# Mutating a minibinder against an HTH marR-type domain-containing protein

The target is an HTH marR-type domain-containing protein from Pseudonocardiaceae.

Target sequence: MERRIEELVRPPHGPGLDAWRVLDLLADGEGHPMSEIAAHAMVPAPTLTKIVDRLVERGLVYRRPDEIDRRRVLVLLAARGRELHGSLRAGVDAVEREVHDALGPDADLVLAALERLRHS

Starting binder sequence: DEDDDDEERRIFRDIALYIFEKLLEEAKEQGNERAIKAIARPGIRFAKRNGIEAAEEFLEKLLQ

All structures and changes in binding described here are computed predictions, and none has been checked by measurement.

1. What does P42L do in the binder's second helix? It is predicted to strengthen binding, and the mutant becomes the reference, the design on which further mutations are made and judged. Proline rests against target E98 alone, whereas leucine also reaches V99 and A102. Binder Q30 gains a hydrogen bond to the backbone of target L109, although binder F20 and A38 lose some packing. Leucine probably covers this nonpolar patch better, and it generally suits a helix better than proline.

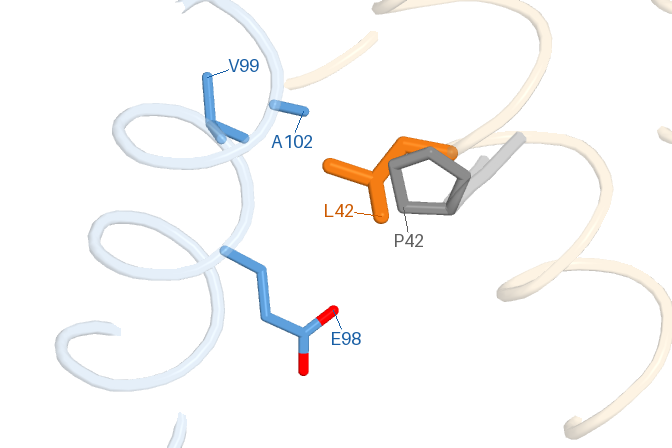
P42L beside target E98, V99 and A102, with the old side chain gray, the new one orange and the target's residues blue. Only one of the repeated predictions is pictured each time, with dashes for its possible hydrogen bonds; some don't hold up in repeat predictions, and the text doesn't count them.

2. How does D3W+Y18I+L42H fare, changing the binder's opening loop and first two helices? It ranks far worse and is dropped. In the reference, binder D3 only grazes target R58, but binder Y18 lies against target H13, L17 and L117, and binder L42 covers target E98, V99 and A102. The mutant cannot be placed reliably, so its contacts are unknown. Removing the aromatic ring or putting polar histidine on the nonpolar patch could each be costly.

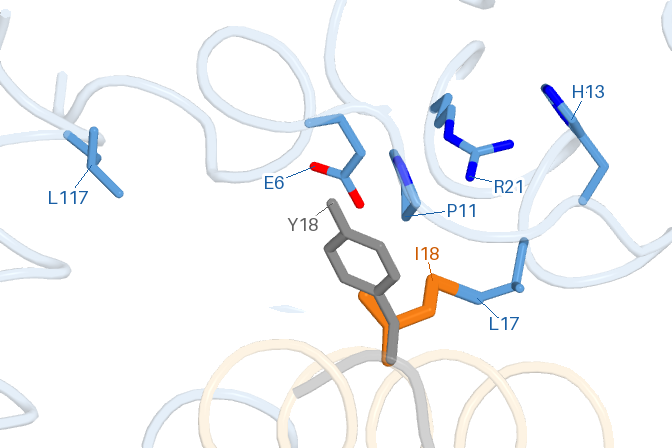
Y18I with target residues including H13, L17, R21 and L117.

3. What follows from K22D+N32Y, in the first helix and the loop after it? Predicted affinity is lower, so the reference stays. Binder K22 has no stable partner, while aspartate forms a salt bridge with target R116 and a hydrogen bond to the backbone of A113. Tyrosine trades the asparagine's hydrogen bond to target D106 for packing against L109, and binder L23, E26 and Q30 each lose a contact. These losses may outweigh the attractive new charge pair.

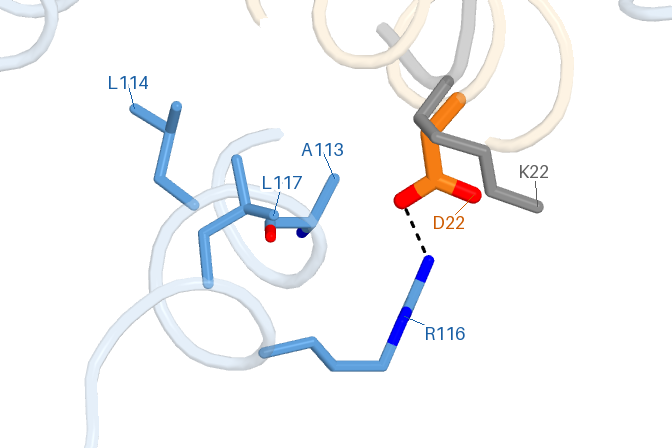
K22D with target A113, L114, R116 and L117.

4. Where does E26P+Q30V+L42S rank, with two mutations in the first helix and one in the second? Far below the reference, and it is set aside with no dependable model of the complex. In the reference, binder E26 touches target V110 and A113, binder Q30 bonds to the backbone of target L109, and binder L42 sits by target V99. Proline may distort the first helix, valine cannot make a side-chain hydrogen bond, and serine offers little nonpolar surface. Any of these could contribute.

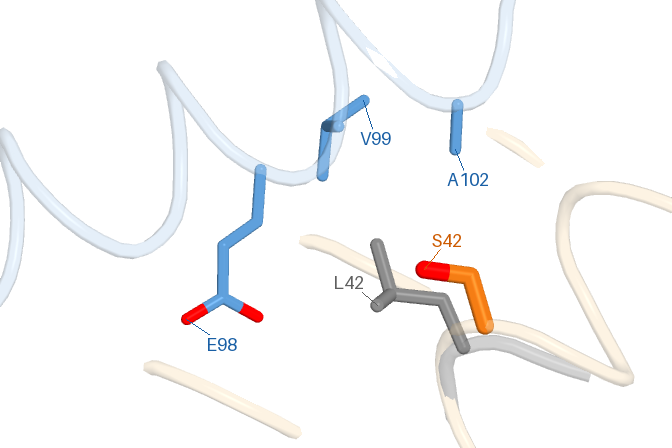
L42S, overlaid on the reference pose, with target E98, V99 and A102.

5. Does F12M, in the first helix, change predicted binding? Hardly: it is predicted to be tolerated, and the reference keeps phenylalanine. The ring lies on target G91 and V95, while methionine meets L88, G91 and V92. Elsewhere, binder Y18 gains a hydrogen bond to target R21 and binder E8 loses one to target S87. Either large nonpolar side chain seems able to cover the space left by the target's glycine.

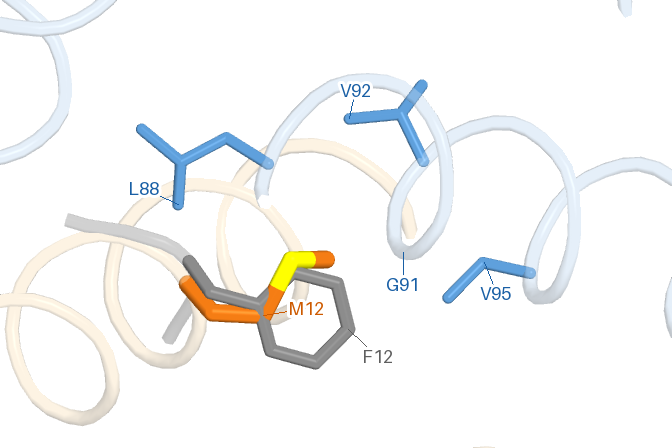
F12M with target L88, G91, V92 and V95.

6. What happens with F12S+L23I+L42W, across the first two helices? The combination is predicted to be severely damaging and is discarded. It alters three nonpolar contacts: binder F12 by target G91 and V95, binder L23 among target V99, V110, L111 and L114, and binder L42 by target V99 and A102. No trustworthy bound arrangement emerges. Serine may be too small, isoleucine the wrong shape or tryptophan too bulky, but their effects cannot be separated.

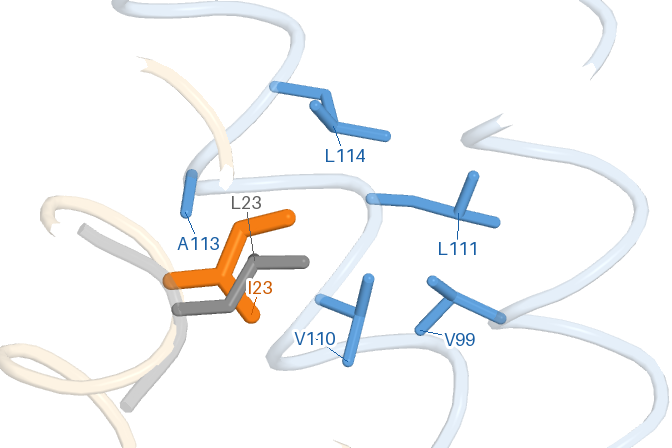
L23I with target V99, V110, L111, A113 and L114.

7. How does D4E+Q30L, at opposite ends of the first helix, compare? It ranks worse, and neither mutation is kept. Binder D4 forms salt bridges with target R58 and R80, but the longer glutamate retains only R80. Leucine gives up the glutamine's hydrogen bond to the backbone of target L109 and merely brushes L109 and V110. Each mutation thus removes a polar interaction, which plausibly costs more than binder F20 recovers against target V95.

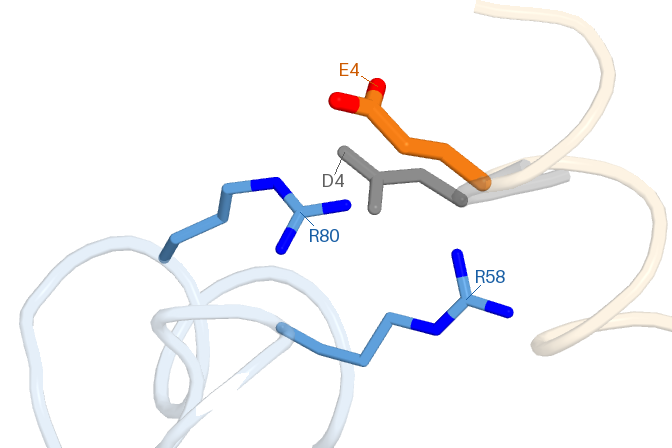
D4E with target R58 and R80.

8. What is the effect of L23Y in the first helix? Predicted affinity is about the same, and leucine stays. Tyrosine keeps the contacts with target V99 and V110 but not those with L111 and L114. Nearby, binder F20 gains packing against target V95 and V99, while binder Y18 and I19 lose target L117 and L114, respectively. The larger ring appears to redistribute packing without improving it.

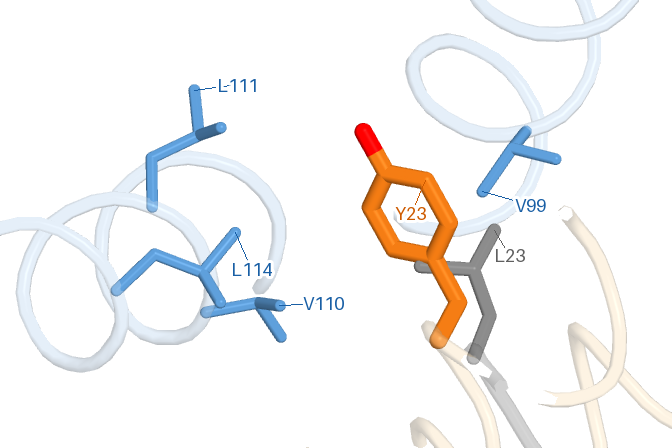
L23Y with target V99, V110, L111 and L114.

9. What comes of D4E+E21S, both in the first helix? The pair is predicted to weaken binding and is left behind. Glutamate at binder position 4 again holds target R80 and loses R58. Binder E21 only skims target H13, and its serine replacement touches V9. Both mutants carrying D4E rank worse, which suggests that aspartate fits the two arginines better, although D4E is not tested alone.

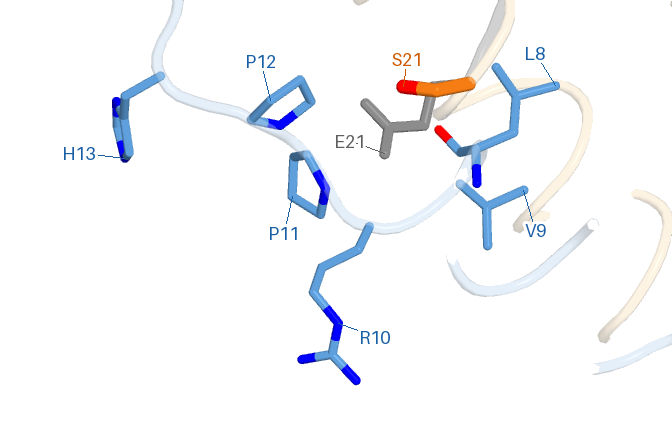
E21S with the target stretch from L8 to H13.

10. How does E26M+N32K+I39V fare, spanning the first two helices and their connecting loop? It ranks better and becomes the reference. Methionine lies against target L109 and A112, where glutamate meets V110 and A113. Lysine turns the hydrogen bond to target D106 into a salt bridge, while valine nearly loses the isoleucine's contact with target L103. Binder I15 and Y18 gain contacts with target L117 and R116, respectively, as binder I19 and L23 shed some packing. A nonpolar side chain on a nonpolar surface and a matched charge pair are both plausible benefits, but credit belongs to the set.

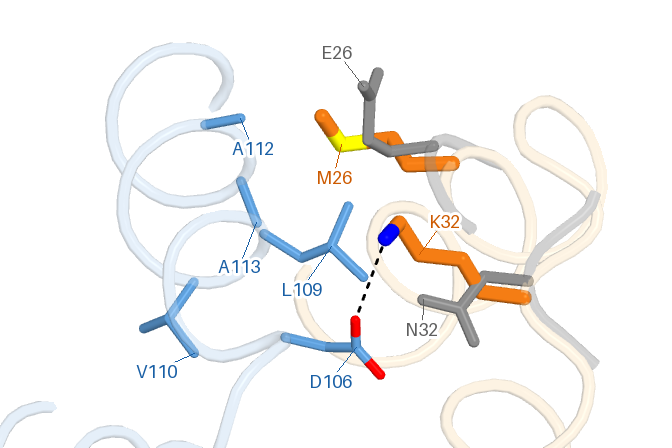
E26M and N32K with target D106, L109, V110, A112 and A113.

11. What does I15Y+M26F+K32L do to the first helix and following loop? Predicted affinity is much lower, so the reference is unchanged. Binder I15 normally nestles among target W20, V92 and L117, and binder M26 against target L109 and A112. Aromatic rings might crowd these sites, and leucine cannot reproduce the lysine's salt bridge to target D106. The mutant's placement is too uncertain to show which matters.

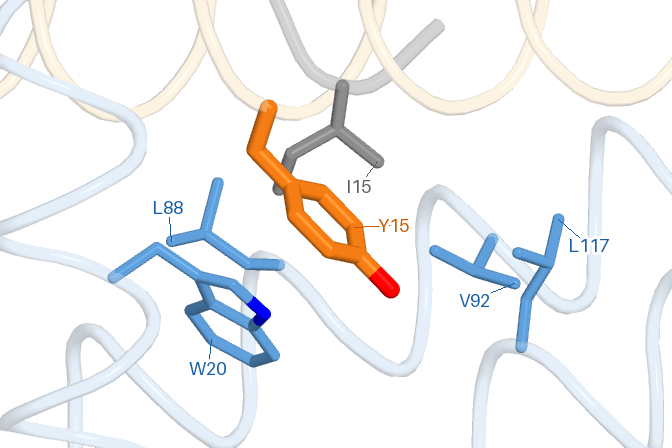
I15Y with target W20, L88, V92 and L117.

12. Where does E7D+D14M+E21P, all in the first helix, rank? It ranks far worse, yields no credible docked structure and is dropped. In the reference, binder E7 pairs with target R58, binder D14 bonds to the backbone of target G16, and binder E21 has no lasting contact. Aspartate shortens the reach toward the arginine, methionine is a poor substitute in a hydrogen bond, and proline can disrupt a helix even where it touches no target residue.

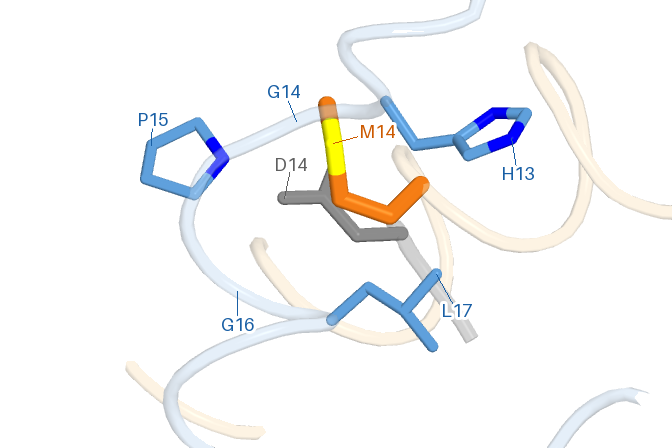
D14M, overlaid on the reference pose, with the target stretch from H13 to L17.

13. What about Q30L alone, late in the first helix? It is predicted to be damaging, and glutamine stays. Binder Q30 now makes only glancing contact with target L109, while leucine settles against L109 and V110. However, binder I15 loses target L117, and binder Y18 loses its packing and hydrogen bond with target R116. These distant losses may outweigh both the local gain and a new salt bridge from binder D3 to target R58.

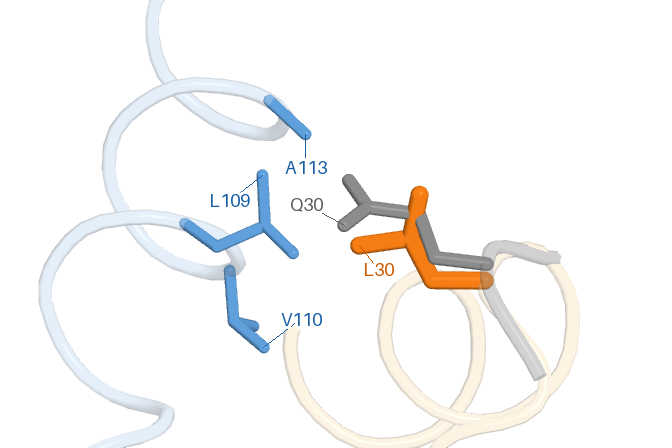
Q30L with target L109, V110 and A113.

14. How does E7F+K48R, in the first and second helices, compare? It is predicted to be advantageous, and both mutations enter the reference. Binder E7 forms a salt bridge with target R58, whereas phenylalanine lies against R54, L55, R58 and L60. Binder E2 picks up a salt bridge to that same R58, and binder K22 gains contact with target A113. Neither lysine nor arginine at binder position 48 steadily touches the target. The ring is therefore the likelier contributor, since leucines and arginine stems offer nonpolar surface, but no mutant isolates it.

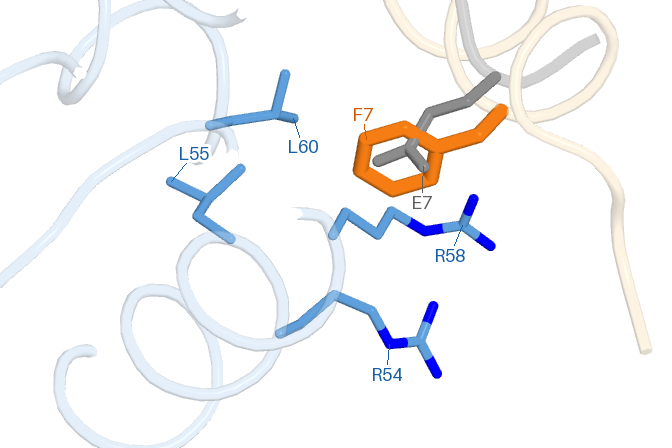
E7F with target R54, L55, R58 and L60.

15. Does K22Q, in the first helix, shift the ranking? The mutant ranks about level with the reference and is not adopted. Both side chains touch target A113 and R116, and glutamine replaces a close approach of two positive charges with a hydrogen bond to R116. That looks favorable, as do contacts gained by binder E8, I19 and F20, so the contacts do not explain the lack of improvement.

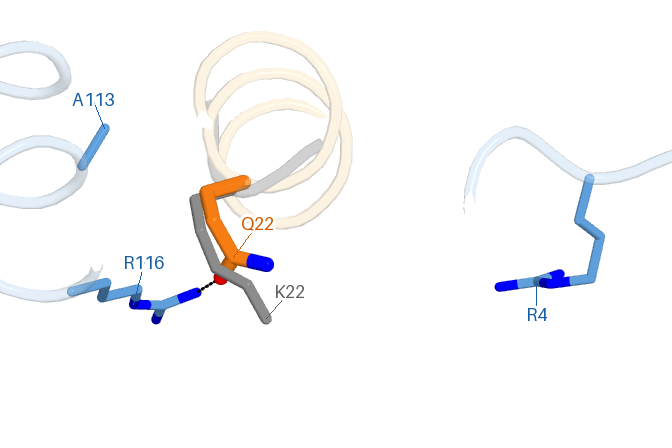
K22Q with target R4, A113 and R116.

16. What results from E2L+A54D, in the opening loop and third helix? Predicted affinity is lower, and the reference stands. Leucine at binder position 2 keeps a backbone hydrogen bond to target R58 but loses the salt bridge. Binder A54 rests on target L8, which aspartate scarcely contacts. Removing a charge beside an arginine and adding one beside a leucine could both be unfavorable.

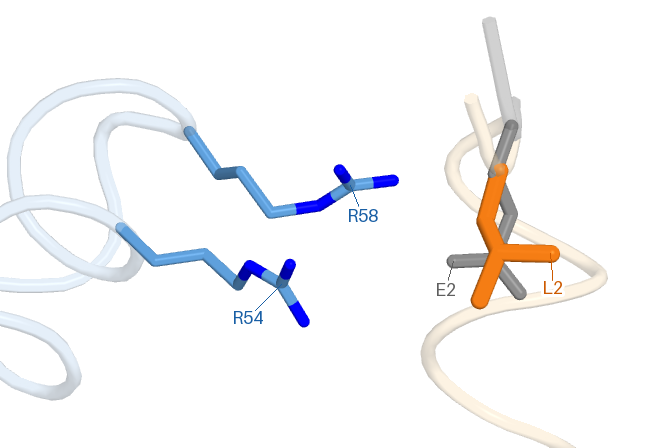
E2L with target R54 and R58.

The best design is mutant 14, which carries E7F+E26M+N32K+I39V+P42L+K48R relative to the start. It ranks far better than the starting binder, and its interface is predicted with confidence.

Final binder sequence: DEDDDDFERRIFRDIALYIFEKLLEMAKEQGKERAIKAVARLGIRFARRNGIEAAEEFLEKLLQ

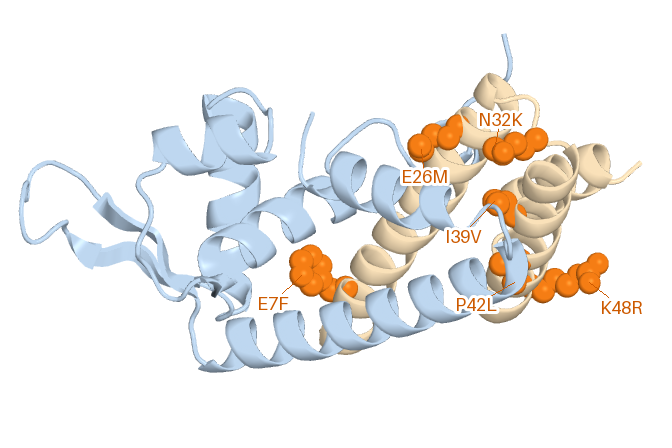
The final complex, with the target pale blue, the binder pale orange and the side chains that differ from the start as orange spheres.

The predictions favor a binder whose long first helix presents a largely nonpolar face. Binder F7 covers target L55 and L60, binder I11 and I15 meet target A19, W20, L88 and V92, and binder Y18 combines packing with hydrogen bonds to target R21 and R116. Binder position 12 accepts phenylalanine or methionine, and position 23 leucine or tyrosine. Binder M26 extends this face to target L109 and A112. In the second helix, binder L42, by target V99 and A102, is the one improvement traced to a single mutation.

Around that face, the models favor complementary charges: binder E2 and D4 by target R58, with D4 also reaching R80, and binder K32 by target D106. They disfavor leucine at binder position 30, even when it adds local packing. On the weaker evidence of combined mutations, they also argue against proline within the first helix, glutamate at binder position 4, aspartate at 54, and polar or much bulkier replacements for binder I15 and L42.